# Side-chain chemistry at a minibinder interface with a plasmid stabilization system protein

A surface that mixes hydrocarbon with charge poses a chemical problem: a binder must cover the nonpolar groups without depriving their polar neighbours of hydrogen-bonding partners. The target here, a plasmid stabilization system protein from Cyanobacteriota, presents such a surface across its helices and strands. All structures and binding outcomes described are computational predictions, and none comes from an assay.

Target sequence: MTKRIIITPKASQDIDDHFMYISSINQNAALRFFDAVRETLANLARMSEIGSLYPINNVHLEKLRRWSVKGFEKYLIFYLSFEDRILIVRILHSARDIERILKEE

Starting sequence of the 90-residue helical minibinder: MTLEEMQEELRSIIKGNASPQENLRRVKALLKAAKVGLKAAEAAYAAGEGDPKDMKKLVDLLELLVEHLKFWQWVTESAVEEAEEAARNQ

The two are predicted to dock like this:
Amino acid sequence: MTKRIIITPKASQDIDDHFMYISSINQNAALRFFDAVRETLANLARMSEIGSLYPINNVHLEKLRRWSVKGFEKYLIFYLSFEDRILIVRILHSARDIERILKEE
Amino acid sequence: MTLEEMQEELRSIIKGNASPQENLRRVKALLKAAKVGLKAAEAAYAAGEGDPKDMKKLVDLLELLVEHLKFWQWVTESAVEEAEEAARNQ
Repeated sequence: MTKRIIITPKASQDIDDHFMYISSINQNAALRFFDAVRETLANLARMSEIGSLYPINNVHLEKLRRWSVKGFEKYLIFYLSFEDRILIVRILHSARDIERILKEE
Repeated sequence: MTLEEMQEELRSIIKGNASPQENLRRVKALLKAAKVGLKAAEAAYAAGEGDPKDMKKLVDLLELLVEHLKFWQWVTESAVEEAEEAARNQ
């Protein structure tokens, strides 16, 4: 069963910020980035348990999972899996202080 | 509508608080405008109008904008479906 994909406002902003950064250094990669995100999210909606559990000290993010954007391995999708939907909480570059960012969610 | 105006409108949609339905309408309108602009820029480039480097750059930027808007259309369609389901369940 394919779950509905819900993208938070912060995750939407993350995607836009990543696109703008990538487009400043590699236009061909920027053109591929959106398809890669969409394909990866579709795969997660079909198989939401494939992402690794990412324990974080934040009660609102219990059972948070992590998965890389296909072809953009340093761009990490952080999401929650529910019975009928997945919630995309953030999409963050691996060089960021991810623990600090997620504790503030 | 200029490229800069379309980019600014998209940024307003992303950062604003308008309803998902209003945002979807705005994104669809922008995508139509961007596609028209891209087609015109491609034709002008092929015809040798203007400076070739400037025209090629415009074509490239419009290609990026079209892909950006296609993604945001997909995002806003999902948000509309979520909002409509929530309304039905009240």

Each candidate is made from the best design so far and compared with it. Target residues are identified as such, and all others belong to the binder.

## The centre of helix 3

The first candidate has aspartate in place of Leu61, and the predicted effect is neutral. Neither side chain makes steady contact with the target, which may explain why the new charge is tolerated. Leucine is retained.

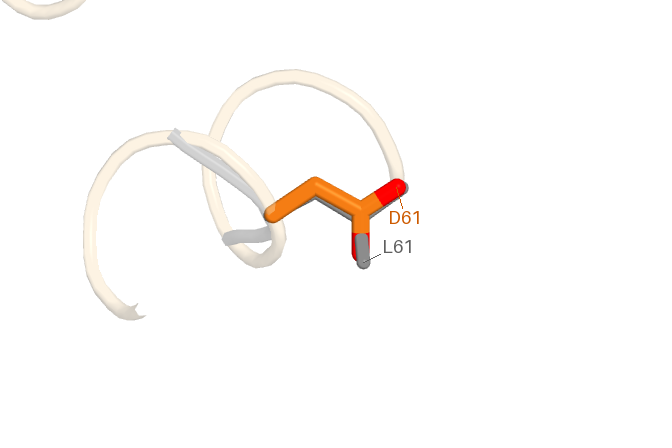
Aspartate in place of Leu61, with the old side chain gray and the new one orange; target residues, blue in other close-ups, are too distant to appear. In every panel, a dashed line is a polar contact in that particular model; a bond that most other predictions lack is treated as absent in the text.

Isoleucine in place of Phe71, together with alanine in place of Ser78, has a strongly negative predicted effect. Phe71 rests against the target's Ile15, Phe34 and Val37, whereas Ser78 only grazes target Ile5. A smaller, branched side chain may cover that hydrophobic patch poorly, but the candidate cannot be placed reliably on the target, and neither mutation is isolated. Both are dropped.

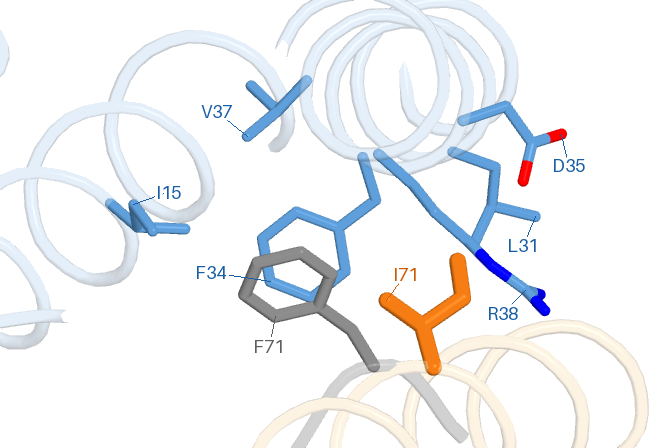
Isoleucine in place of Phe71, with target residues including Ile15, Phe34 and Val37.

With lysine in place of Trp72, the predicted effect is strongly positive. Tryptophan simply lies against target Ser12, while lysine hydrogen-bonds to it and forms a salt bridge with target Asp16. A flexible cation appears to suit this polar, acidic spot better than a bulky ring. Elsewhere, Ser78 gains a hydrogen bond to the backbone of target Ile5, and Trp74 loses contact with that residue. This becomes the best design so far.

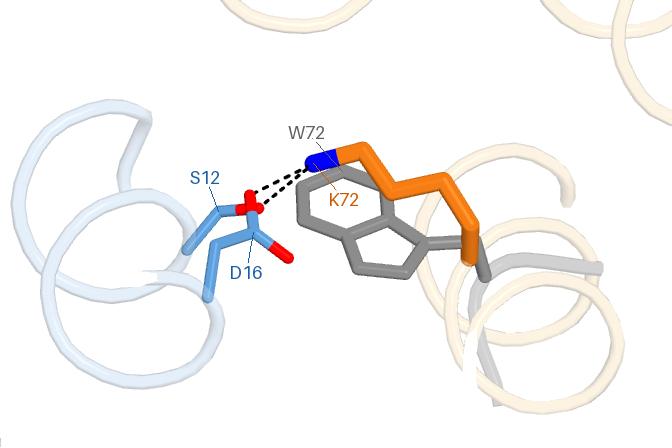
Lysine in place of Trp72, beside target Ser12 and Asp16.

Combining methionine in place of Phe71 with tyrosine in place of Val75 gives a negative predicted effect. Methionine keeps the ring's partners, now including target Arg38. Where valine only brushes target Ile7 and Ser12, tyrosine presses against both, reaches target Ile15 and hydrogen-bonds to target Asp16. However, Lys72 and Ser78 lose their hydrogen bonds to target Ser12 and Ile5. Crowding by tyrosine or loss of the Phe71 ring could be responsible, and neither mutation is kept.

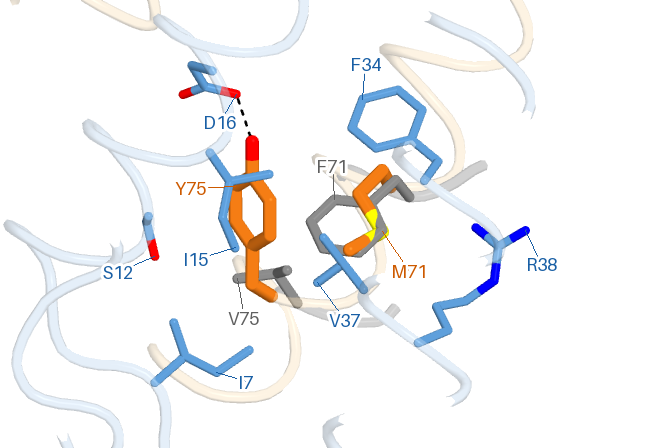
Methionine in place of Phe71 and tyrosine in place of Val75, with target residues including Ile7, Ser12, Asp16 and Phe34.

## Around target Ser12 and Asp16

On helix 1, threonine in place of Ile14 has a negative predicted effect. Isoleucine sits against target Asp16, which the smaller threonine scarcely reaches, and Lys72 loses its hydrogen bond to target Ser12. Ile14 may therefore help support the neighbouring polar contacts, and it stays.

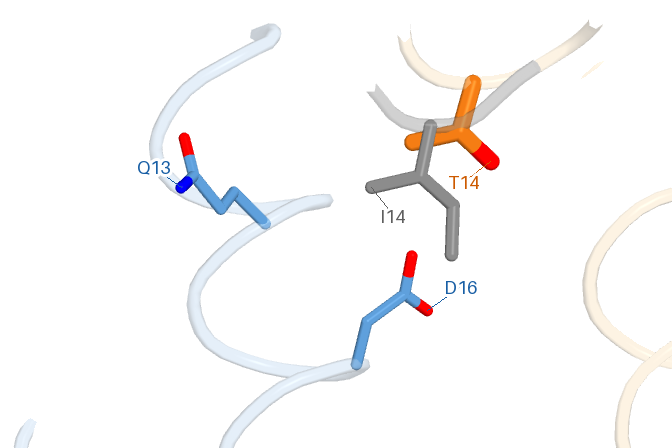
Threonine in place of Ile14, near target Gln13 and Asp16.

The predicted effect of phenylalanine in place of Lys72 is strongly negative. The ring only skims target Ser12 and Asp16, supplying neither the hydrogen bond nor the salt bridge, although Trp74 regains contact with target Ile5. Both aromatics tried here fare much worse than lysine, suggesting that polar complementarity matters more than bulk. Lysine remains.

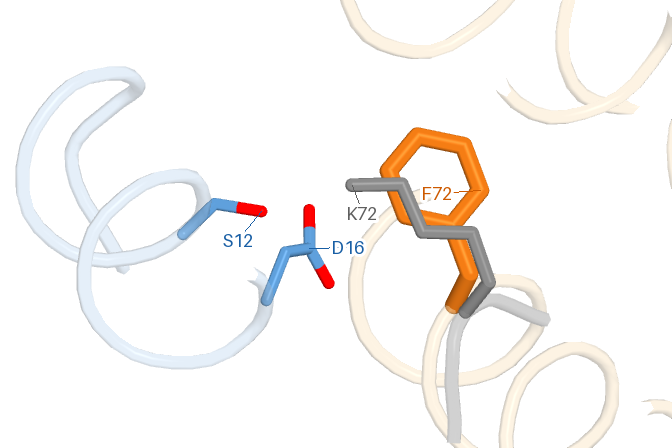
Phenylalanine in place of Lys72, beside target Ser12 and Asp16.

Glutamine in place of Ala79, on helix 3, is neutral in its predicted effect and is not adopted. Alanine has no lasting target contact, and glutamine reaches target Ile7 and Ser12 only marginally. A new contact between His68 and target Met20 brings no evident benefit.

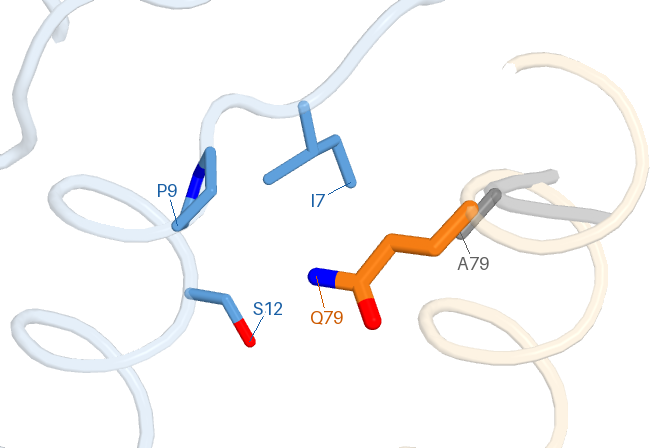
Glutamine in place of Ala79, near target Ile7, Pro9 and Ser12.

## The flanks of helix 3 and a binder loop

For tyrosine in place of Glu63 with leucine in place of Ser78, the predicted effect is positive. Tyrosine lies against target Leu31, which glutamate hardly meets. Leucine trades serine's hydrogen bond to the backbone of target Ile5 for contact with target Ile7, against which Val75 now also settles. Both mutations bring nonpolar surface to nonpolar partners, so either or both could account for the gain. The pair is carried forward.

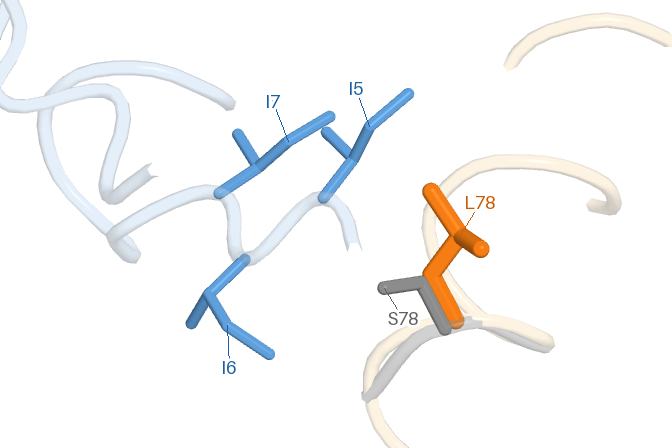
Leucine in place of Ser78, alongside target Ile5, Ile6 and Ile7.

Alanine in place of Tyr63 and phenylalanine in place of Leu64 together have a strongly negative predicted effect. Alanine gives up the contact with target Leu31. Phenylalanine keeps leucine's partners, target Phe19, Ser23, Gln27 and Leu31, and adds target Ala30, while Lys72 loses its packing against target Asp16. The cost could reflect the missing tyrosine, excess bulk at position 64, or both. The pair is discarded.

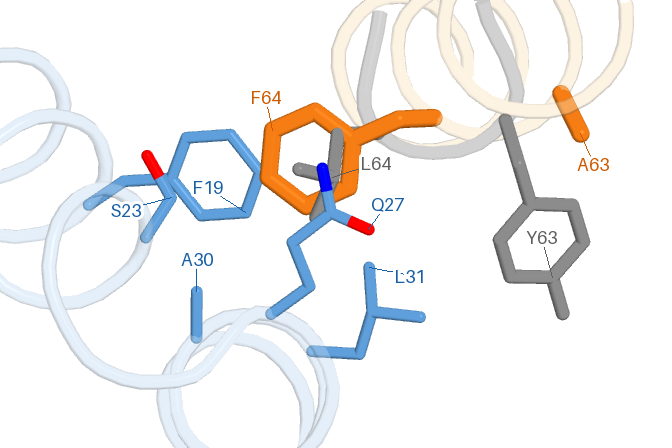
Alanine in place of Tyr63 and phenylalanine in place of Leu64, with target Phe19, Ser23, Gln27, Ala30 and Leu31.

Glycine in place of Ala18 has no appreciable predicted effect. This loop position has no steady target partner with either residue, and alanine is kept.

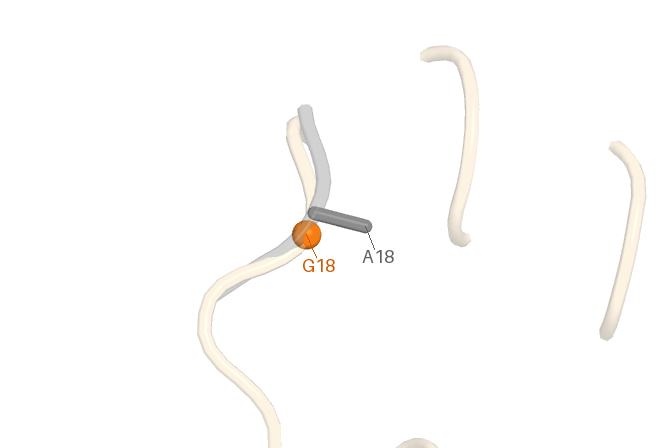
Glycine in place of Ala18, with no target residue near enough to draw.

With tyrosine in place of Trp74, the predicted effect is again neutral. Either ring lies against target Arg38, so a smaller aromatic face seems sufficient here. The best design so far keeps tryptophan.

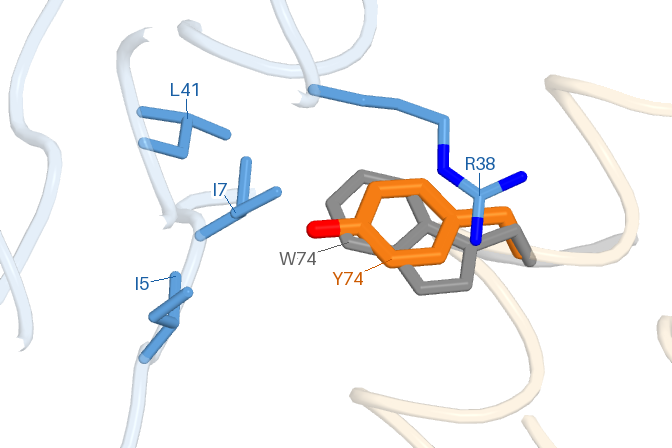
Tyrosine in place of Trp74, with target Ile5, Ile7, Arg38 and Leu41.

## His68 and the supporting helices

Methionine in place of His68, paired with alanine in place of Glu82, produces a strongly negative predicted effect. Methionine preserves histidine's packing against target Asp16, Phe19, Met20 and Phe34, but not its hydrogen bond to the aspartate. Farther along helix 3, alanine forfeits salt bridges to target Arg4 and Arg85 and most of the contact with target Ile6.

Although Glu81 now pairs with target Arg4, like charges also approach: Glu85 nears target Asp84, and Arg88 nears target Arg4. Ile14, Leu64 and Lys72 lose some packing as well. The lost polar interactions are a plausible cause, but the two mutations cannot be separated, and neither is retained.

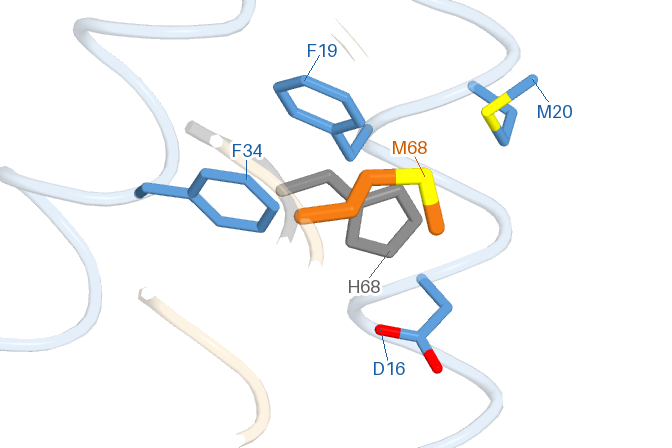
Methionine in place of His68, among target Asp16, Phe19, Met20 and Phe34.

The predicted effect of glutamine in place of Lys15, on helix 1, is neutral. Lysine only grazes target Gln13, so little seems to be lost when glutamine makes no steady contact. The mutation is not carried forward.

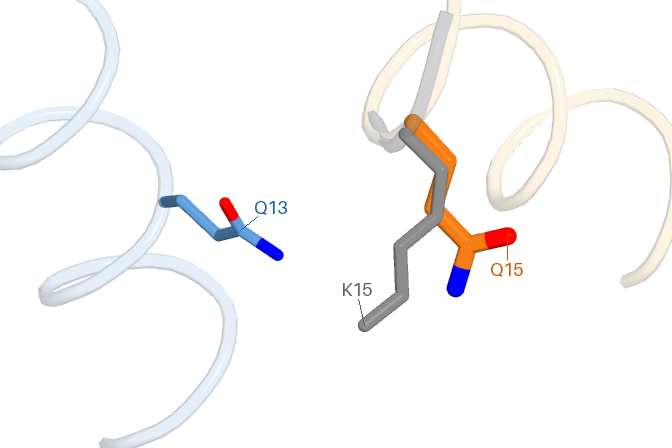
Glutamine in place of Lys15, near target Gln13.

On helix 2, lysine in place of Ala29 and glutamate in place of Ala33 have a neutral predicted effect together. Neither position engages the target before or after mutation, and both alanines stay.

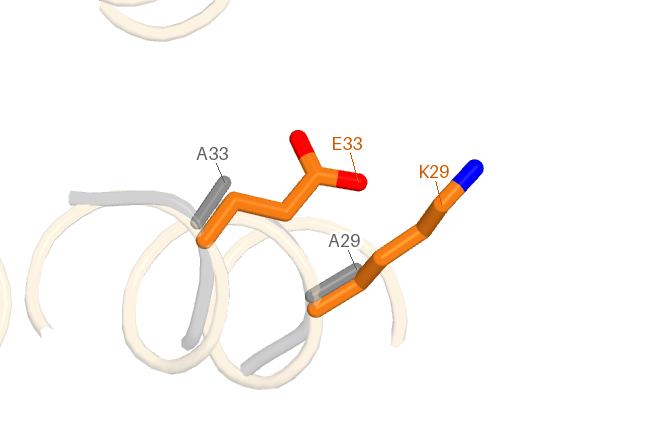
Lysine in place of Ala29 and glutamate in place of Ala33, with no target residue close enough to appear.

Threonine in place of His68 has a large negative predicted effect. Of histidine's partners it retains only target Phe34, and the hydrogen bond to target Asp16 disappears. Ile14 and Lys72 also stop packing against that aspartate, and Lys72 loses its bond to target Ser12. Threonine can donate a hydrogen bond but is probably too short to do so here. Histidine is kept.

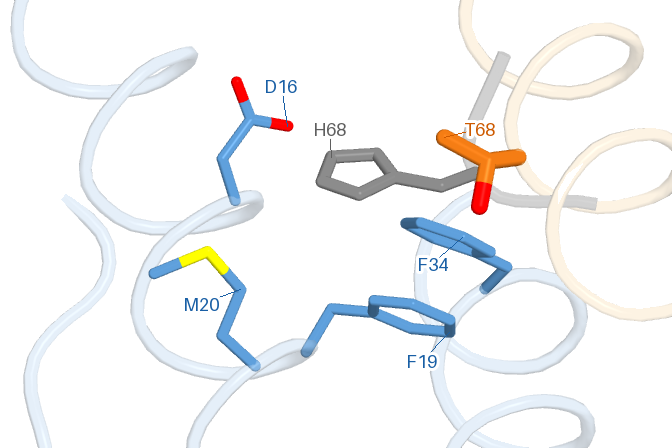
Threonine in place of His68, among target Asp16, Phe19, Met20 and Phe34.

For tyrosine in place of Lys15, the predicted effect is positive. Lysine's glancing contact gives way to a ring resting on target Gln13 and a hydrogen bond to target Asp17. A rigid ring tipped with a hydroxyl apparently spans these partners as flexible lysine and glutamine do not. This candidate becomes the best design so far.

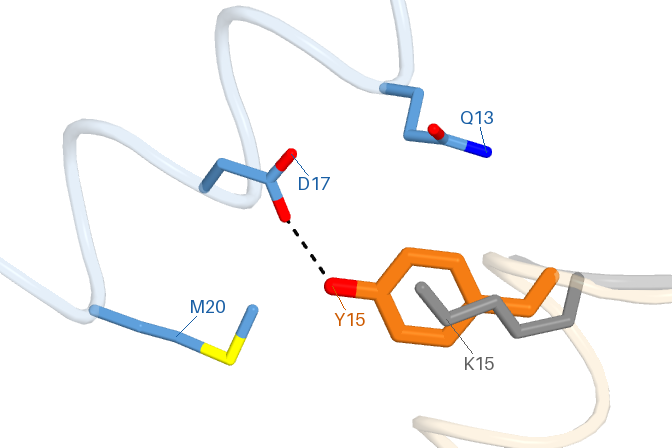
Tyrosine in place of Lys15, with target Gln13, Asp17 and Met20.

Valine in place of His68 gives a strongly negative predicted effect and is set aside. It still touches target Phe19 and Phe34 but loses target Met20 and Asp16, including the hydrogen bond. Ile14 and Tyr15 lose their contacts too, and Glu85 and Arg88 again approach like charges, although Leu78 gains target Ile5. Every replacement tried for His68 lacks its hydrogen bond and disturbs Ile14, suggesting that histidine helps seat helices 1 and 3 on the target together.

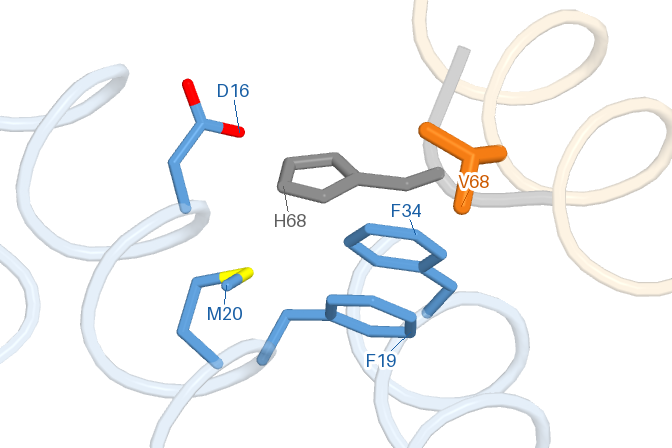
Valine in place of His68, among target Asp16, Phe19, Met20 and Phe34.

## The interface as a whole

The best design overall carries tyrosine in place of Lys15, tyrosine in place of Glu63, lysine in place of Trp72 and leucine in place of Ser78. Relative to the start, their combined predicted effect is strongly positive, and the interface is modelled with confidence.

Its sequence is: MTLEEMQEELRSIIYGNASPQENLRRVKALLKAAKVGLKAAEAAYAAGEGDPKDMKKLVDLLYLLVEHLKFKQWVTELAVEEAEEAARNQ

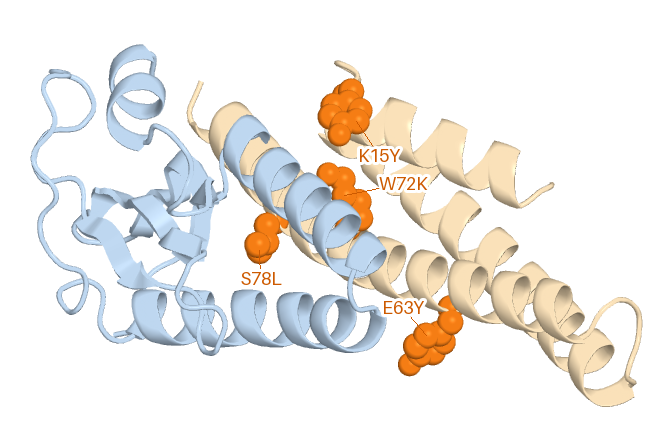
The final complex, with the target pale blue, the binder pale orange and side chains that differ from the start as orange spheres.

The predictions favor an interface carried by helix 3 and supported by helix 1. Around target Asp16, they favor histidine at position 68 for both packing and hydrogen bonding, lysine at 72 for charge pairing, and isoleucine at 14, with tyrosine at 15 reaching target Asp17. The hydrophobic surface is best served by keeping Phe71 and Leu64 and adding Tyr63 and Leu78, although these positions are tested only in paired mutations. Either tryptophan or tyrosine serves at 74, and the best design keeps Glu82 and Glu85 beside the target's arginine-bearing strands.

The predictions disfavor aromatic rings at 72, short branched side chains at 68 and threonine at 14. They also suggest avoiding added bulk that comes at the expense of the polar contacts around target Ser12 and Asp16, and they offer no gain for the mutations tried away from the interface.